Biochemist: This site offers exposed strand backbone that needs hydrogen-bond partners, right beside greasy side chains and a few charges. How can a minibinder satisfy them all? The target is a TonB C-terminal domain-containing protein from Gammaproteobacteria.

Target sequence: MYLRRAILLVASMSVMSFAFAQKVPRSVAPEDLEKYWVLMKASVAGNAPLGGKNMDQSGCAAVSFIVEGNGRASNITVEKVEPPGGLGELARSIAENIEFEPTISNAGRDRVFSSLIFPFNLPADADARQAIMEKCVIPARRWNPKSQQKQ

Starting binder: MSRKKRYRLVLRVIDGNGEVKEFEEEREEDEDAEYLLGEFEIPKDGRKLTLEVEMDLLAENKEFSFSLPYGKDGDYLTFKFTLEDLEEEE

Structural biologist: The structures and binding outcomes here are all computed predictions, not measurements. Initially, binder strand 4 pairs with target M40, A42 and V44, and strand 5 with P119 and N121. Each round edits the best design so far, the parent. Edited residues are the binder's, and the partners we name are the target's.

Biochemist: What do T50V, L51I and S67V do? T50 pairs with M40 and A42, L51 touches A42, and S67 pairs with P119.

Structural biologist: The variant is less likely to bind, by the model. Those contacts survive and V67 adds L122, but binder Y76 loses I117 and P119. Extra branching may subtly disturb the fit.

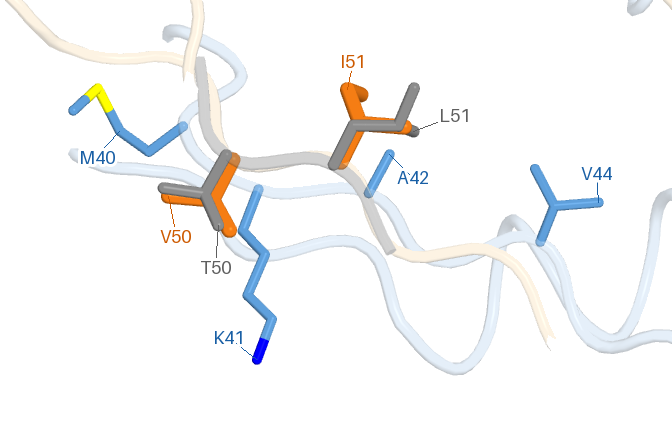
T50V and L51I near target M40, K41, A42 and V44, with old side chains gray, new ones orange and target residues blue. Only one of the repeated predictions is pictured each time, with dashes for its possible hydrogen bonds; a bond that most other predictions lack is treated as absent in the text.

Biochemist: Next come E52R, Y70F and G74S. E52 pairs with A42 and V44, hydrogen-bonds to S43 and forms a salt bridge with K41. The other two, in a loop, touch nothing steadily.

Structural biologist: This is expected to be a stronger binder, and it becomes the parent. R52 keeps the backbone pairing, F70 packs against L39, and S74 hydrogen-bonds to target E34. The new loop contacts may outweigh the lost salt bridge.

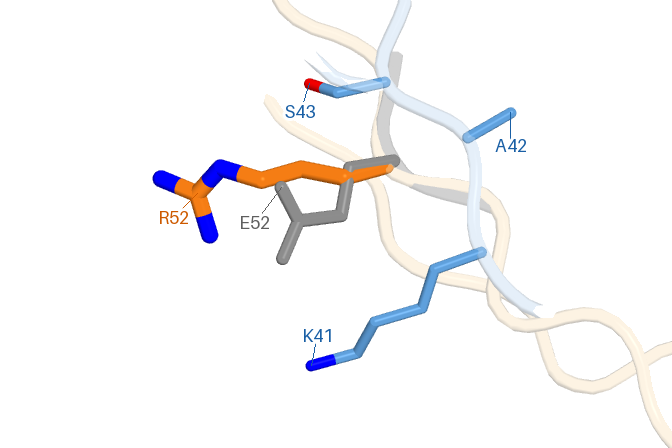
E52R beside target K41, A42 and S43.

Biochemist: What about I42V, D73N and Y76T? I42 has no steady partner, D73 grazes target E34, and Y76 bonds to the I117 backbone while covering P119 and M133.

Structural biologist: By the model, binding is less likely. N73 gains a backbone bond to E34, but T76 holds nothing, probably being too short, and binder T50 loses M40. We keep the parent.

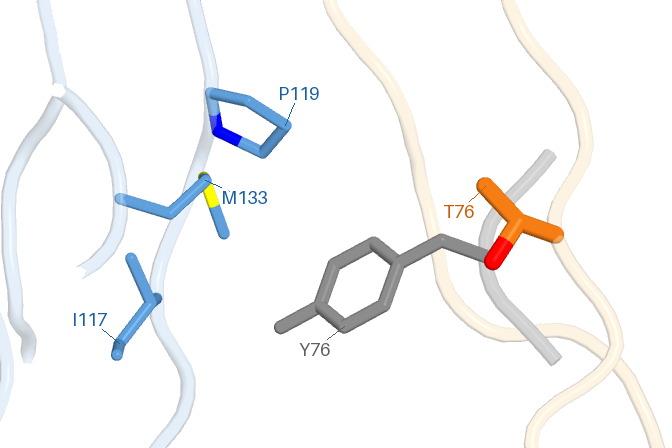
Y76T with target I117, P119 and M133.

Biochemist: And T50Y, R52W and Y76L? T50 and R52 supply the pairing from M40 to V44, while Y76 lies over P119.

Structural biologist: It is expected to be a much weaker binder. Y50 now pairs with V44, formerly R52's partner, W52 moves to A45, and L76 makes no steady contact. The bulky rings may push the strand out of register.

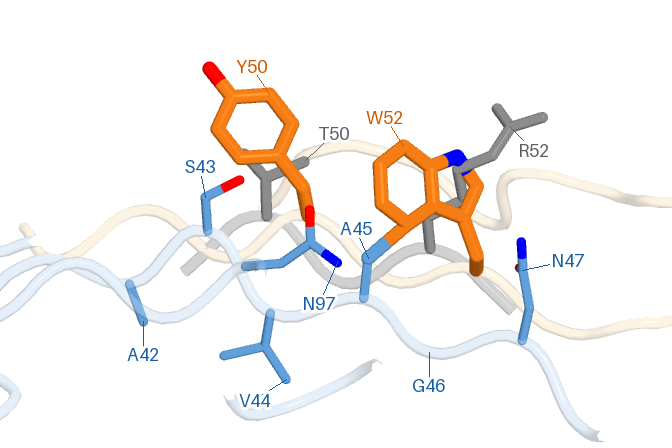
T50Y and R52W along target A42 to N47, with the old binder laid onto the new pose.

Biochemist: Take L49D, F64Y and S65Y. L49 touches K41, F64 rests on L90, F120 and N121, and S65 hydrogen-bonds to N121.

Structural biologist: The model makes this far less likely to bind. It finds no reliable placement, so I can only guess: a hydroxyl at 64 may suit that greasy patch poorly, and tyrosine cannot easily copy serine's short-range bond.

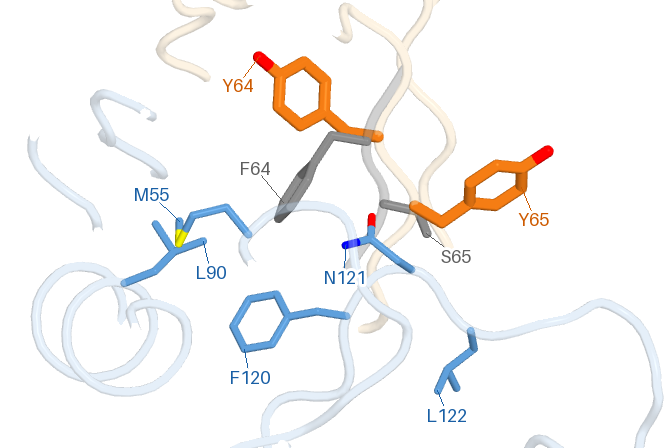
S65Y and F64Y near target L90, F120 and N121, with the variant laid onto the parent's pose.

Biochemist: How about E54T, S67P and Y76W? E54 pairs with V44, S67 pairs with P119, and Y76 touches I117, P119 and M133.

Structural biologist: A far weaker binder is expected, with no trustworthy pose. Proline lacks the backbone NH used in strand pairing, which makes S67P a plausible culprit.

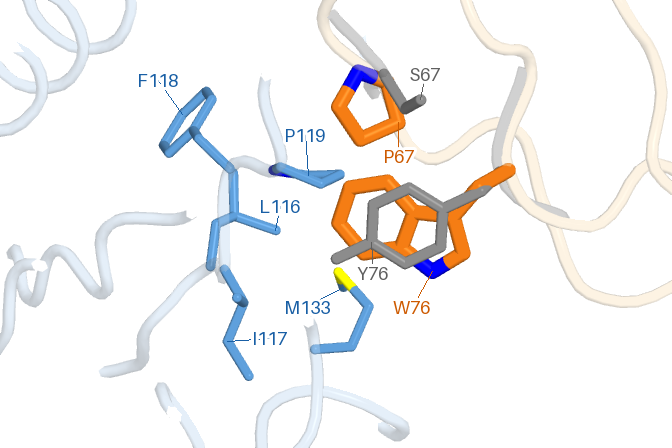
S67P and Y76W beside target L116 to P119 and M133.

Biochemist: Then M55L, S65T and Y76S? Binder M55 packs against V44, S65 bonds to N121, and Y76 covers P119 and M133.

Structural biologist: Binding becomes much less likely, by the model. L55 and S76 have no steady partners, T65 keeps only part of the N121 bonding, and strand 4 loses pairing with M40 and A42. Branched leucine may not reach where methionine does.

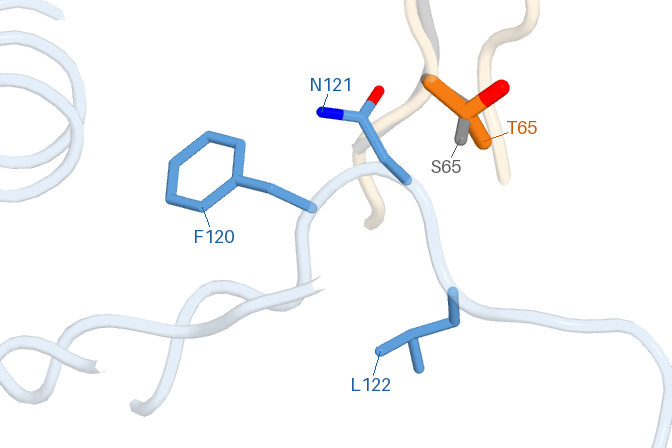
S65T with target F120, N121 and L122.

Biochemist: What happens with R52K, V53I and E54L? R52 pairs with A42 and V44, V53 brushes V44, and E54 pairs with it.

Structural biologist: That is expected to give a weaker binder. The pose moves, K52 and L54 lose their partners, and I53 only skims G46. Changing three consecutive residues may unsettle the paired strand.

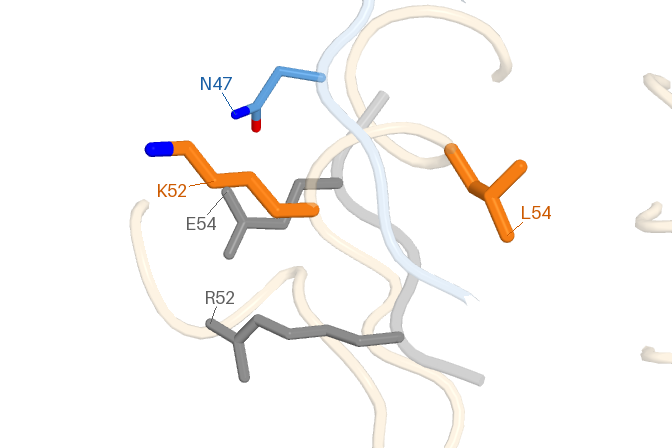
E54L and R52K near target N47, with the old binder laid onto the new pose.

Biochemist: Suppose we take R52V, E54H and Y76L, again changing two partners of V44 and the ring over P119?

Structural biologist: The design is far less likely to bind, by the model. V52 and H54 still pair with V44, but pairing with A42 and M40 goes, and L76 is unengaged. The interface seems to fray at that end.

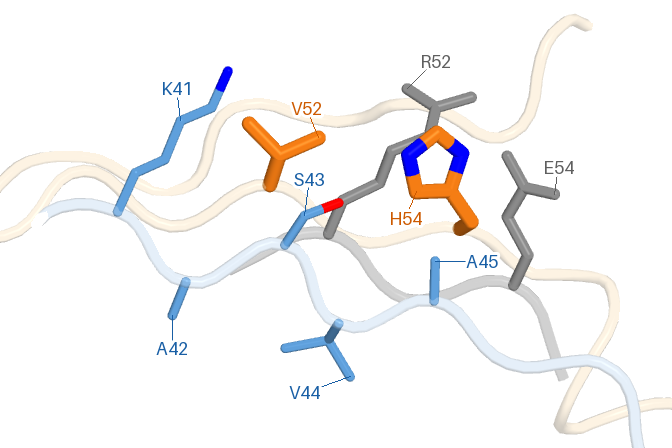
R52V and E54H along target K41 to A45.

Biochemist: Now E34F, L51M and F66M. The binder's own E34 has no steady contact, L51 touches A42, and F66 sits on V44 and F120.

Structural biologist: A weaker binder is expected here. F34 finds no partner, M51 just grazes V44, and M66 keeps F120 but trades V44 for I94. A flexible chain may fill this hydrophobic space less well than a ring.

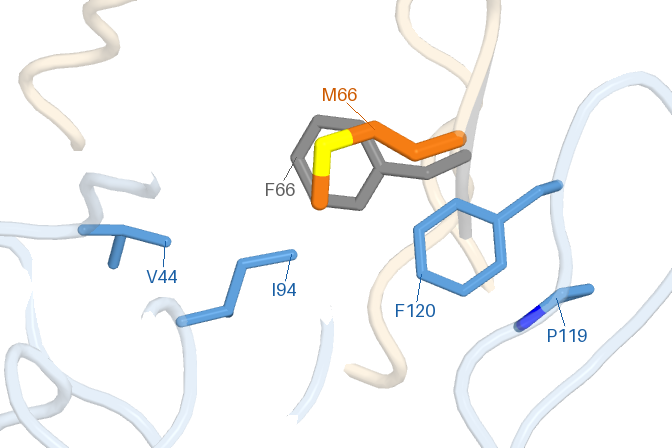
F66M among target V44, I94, P119 and F120.

Biochemist: And R47L, F66E and Y76L? R47 leans on V38, F66 on V44 and F120, and Y76 on P119 and M133.

Structural biologist: By the model, this one is much less likely to bind. No dependable pose emerges. Burying glutamate's charge between valine and phenylalanine is probably costly, though the other edits may contribute.

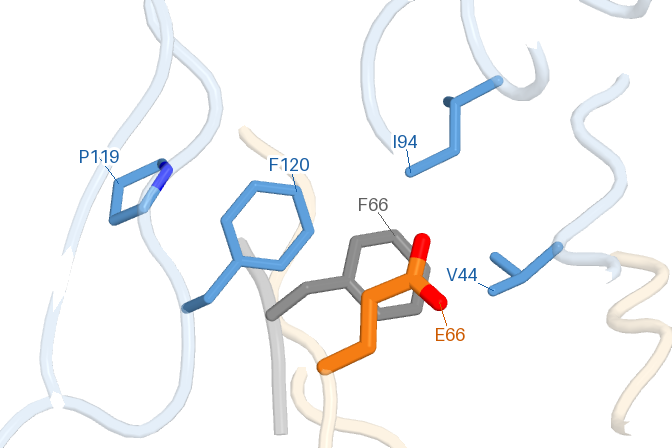
F66E among target V44, I94, P119 and F120, with the variant laid onto the parent's pose.

Biochemist: What of L49W, E54A and F64L? L49 touches K41, E54 meets V44 and A45, and F64 spans L90, F120 and N121.

Structural biologist: The variant is expected to be a weaker binder. W49 moves to L39 and M40, A54 keeps only its backbone pairing, and L64 retains only L90. Leucine seems too small to span that patch.

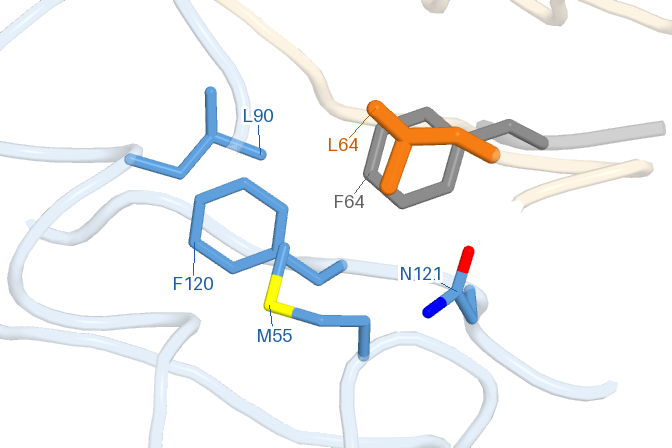
F64L near target M55, L90, F120 and N121.

Biochemist: Consider K44L, L49R and D56A. K44 has no steady partner, L49 touches K41, and binder D56 hydrogen-bonds to N47.

Structural biologist: This is expected to be a much stronger binder, and all three edits enter the parent. L44 packs against K41, and R49 bonds to that residue's backbone. A56 pairs with G46 and A48, while binder Y35 gains A48 and L50. Although binder T50 loses M40, the pairing extends at the other end. That extension may explain the gain, as may the new contacts around K41.

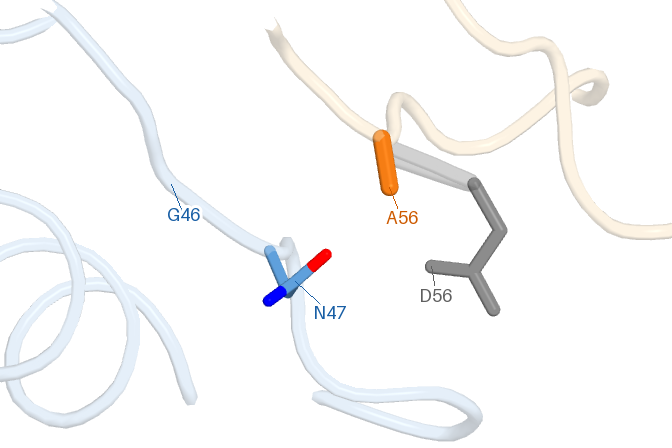
D56A beside target G46 and N47, with the old binder laid onto the new pose.

Biochemist: From there, what about E54D, M55L and F70I? E54 now pairs with V44 and G46, binder M55 packs against A45, G46 and I94, and F70 covers L39 to K41.

Structural biologist: Binding is far less likely, by the model. The binder shifts, D54 loses its pairing, L55 has no steady contact, and I70 keeps only L39. Aspartate's poor strand propensity and the reduced packing could both matter.

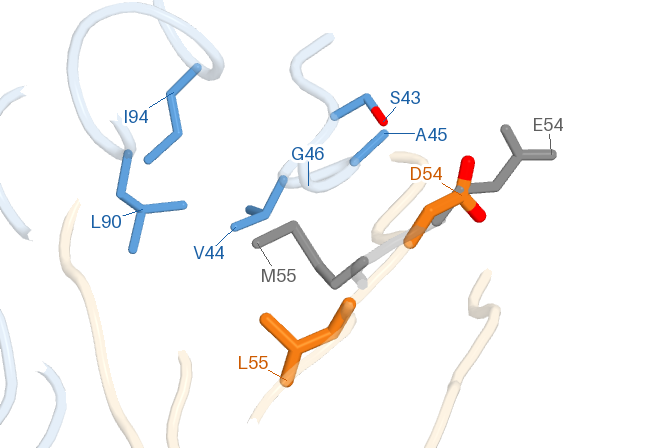
E54D and M55L near target S43 to G46, L90 and I94.

Biochemist: And M55L with F64T and S67V? Binder M55 reaches I94, F64 covers L87, L90, F120 and N121, and S67 pairs with P119.

Structural biologist: A much weaker binder is expected. In a displaced pose, L55 skims G46 and N47, T64 moves to those same residues, and V67 touches P119 without pairing. Losing hydrophobic anchors probably lets the sheet slide.

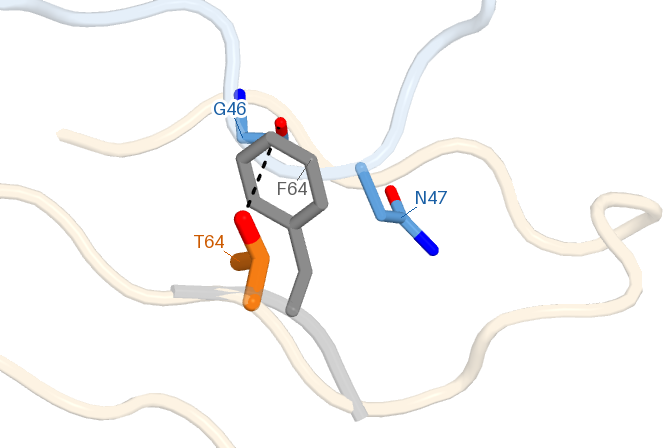
F64T near target G46 and N47, with the old binder laid onto the new pose.

Biochemist: How do V53M, A56G and L77V fare? V53 brushes V44, A56 pairs with G46 and A48, and L77 touches K41.

Structural biologist: They leave it much less likely to bind, by the model. The pose changes and M53 packs against V44, but G56 loses its pairing, V77 loses K41, and binder Y35 leaves A48 and L50. Glycine may make the strand's end too flexible.

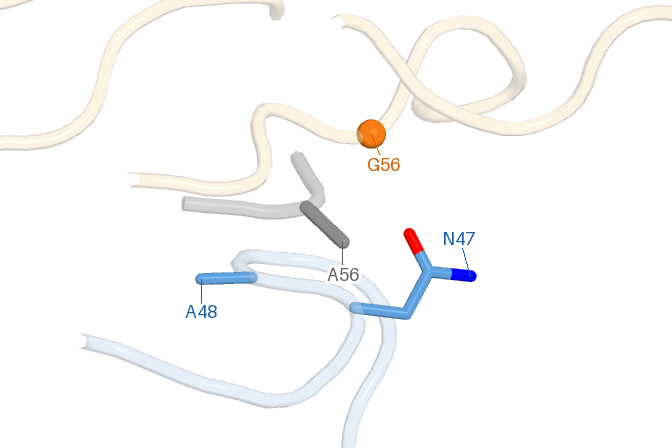
A56G with target N47 and A48, with the old binder laid onto the new pose.

Biochemist: What about Y35I, M55H and P69I? Y35 bonds to the A48 backbone and touches L50, binder M55 reaches I94, and P69 touches L39.

Structural biologist: The result is expected to be a far weaker binder. The binder moves, I35 loses its partners, H55 only grazes G46, and I69 goes to I117 and P119. Isoleucine has no hydroxyl to offer A48, and histidine may be too polar for I94.

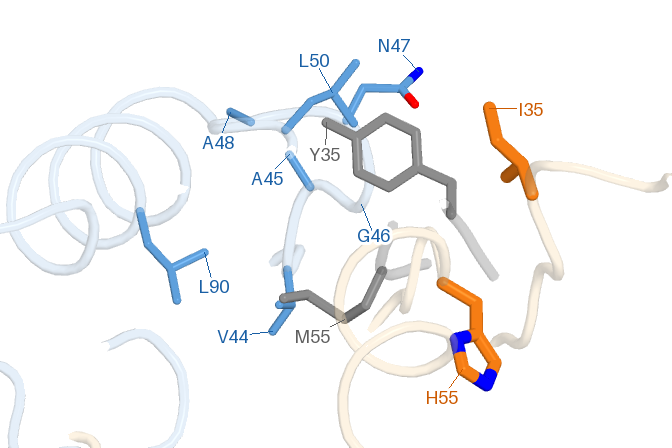
M55H and Y35I near target V44 to A48, L50 and L90.

Biochemist: And K21V, A56P and S65T? K21 has no steady contact, A56 pairs with G46 and A48, and S65 bonds to N121.

Structural biologist: By the model, binding is far less likely. V21 stays unengaged, P56 touches G46 and A48 without pairing, and T65 again loses a bond to the N121 backbone. Proline's missing NH probably breaks the extended pairing.

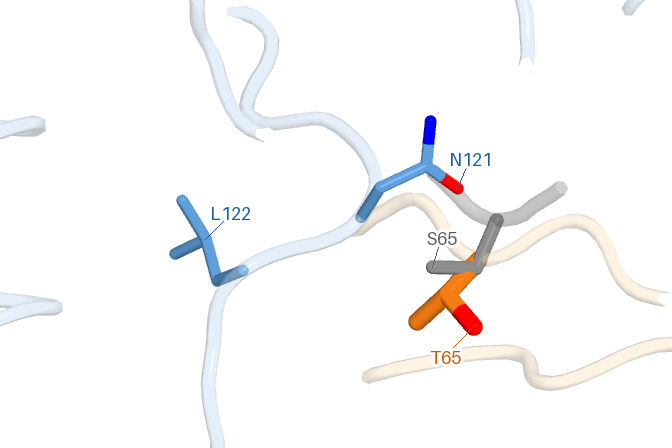
S65T beside target N121 and L122.

Biochemist: So which design comes out best?

Structural biologist: The one carrying E52R, Y70F, G74S, K44L, L49R and D56A. It has a confidently modelled interface and is expected to be a much stronger binder than the start.

Final binder: MSRKKRYRLVLRVIDGNGEVKEFEEEREEDEDAEYLLGEFEIPLDGRKRTLRVEMALLAENKEFSFSLPFGKDSDYLTFKFTLEDLEEEE

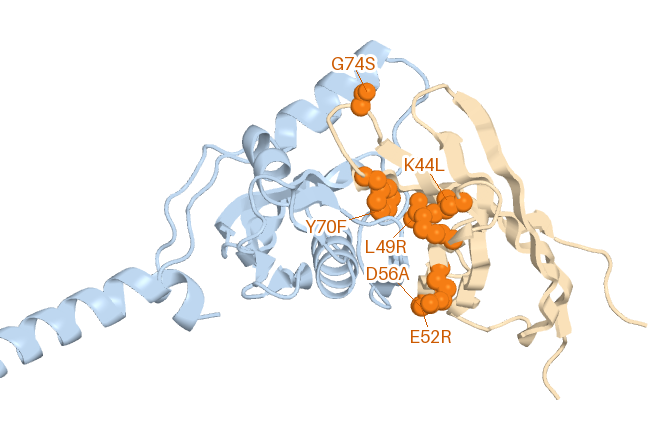
The whole final complex, with the target pale blue, the binder pale orange and side chains that differ from the start as orange spheres.

Biochemist: What does this target want from a binder?

Structural biologist: Edits come in groups, so individual credit is uncertain, but the predictions favor backbone pairing on both sides. Binder R52, E54 and A56 follow target A42 to A48, while the small serines at 65 and 67 pair with N121 and P119.

They also favor hydrophobic packing between those edges: methionine at 55, phenylalanines at 64 and 66, and leucine at 68, against target V44, L87, L90, I94, F118 and F120. At the margins, binder Y35 holds A48 and L50, while L44, R49, F70, L77 and a salt bridge from D75 surround target K41.

The predictions argue against proline in the paired strands, glycine at 56, bulky rings at 50 and 52, and smaller or polar replacements for the hydrophobic anchors.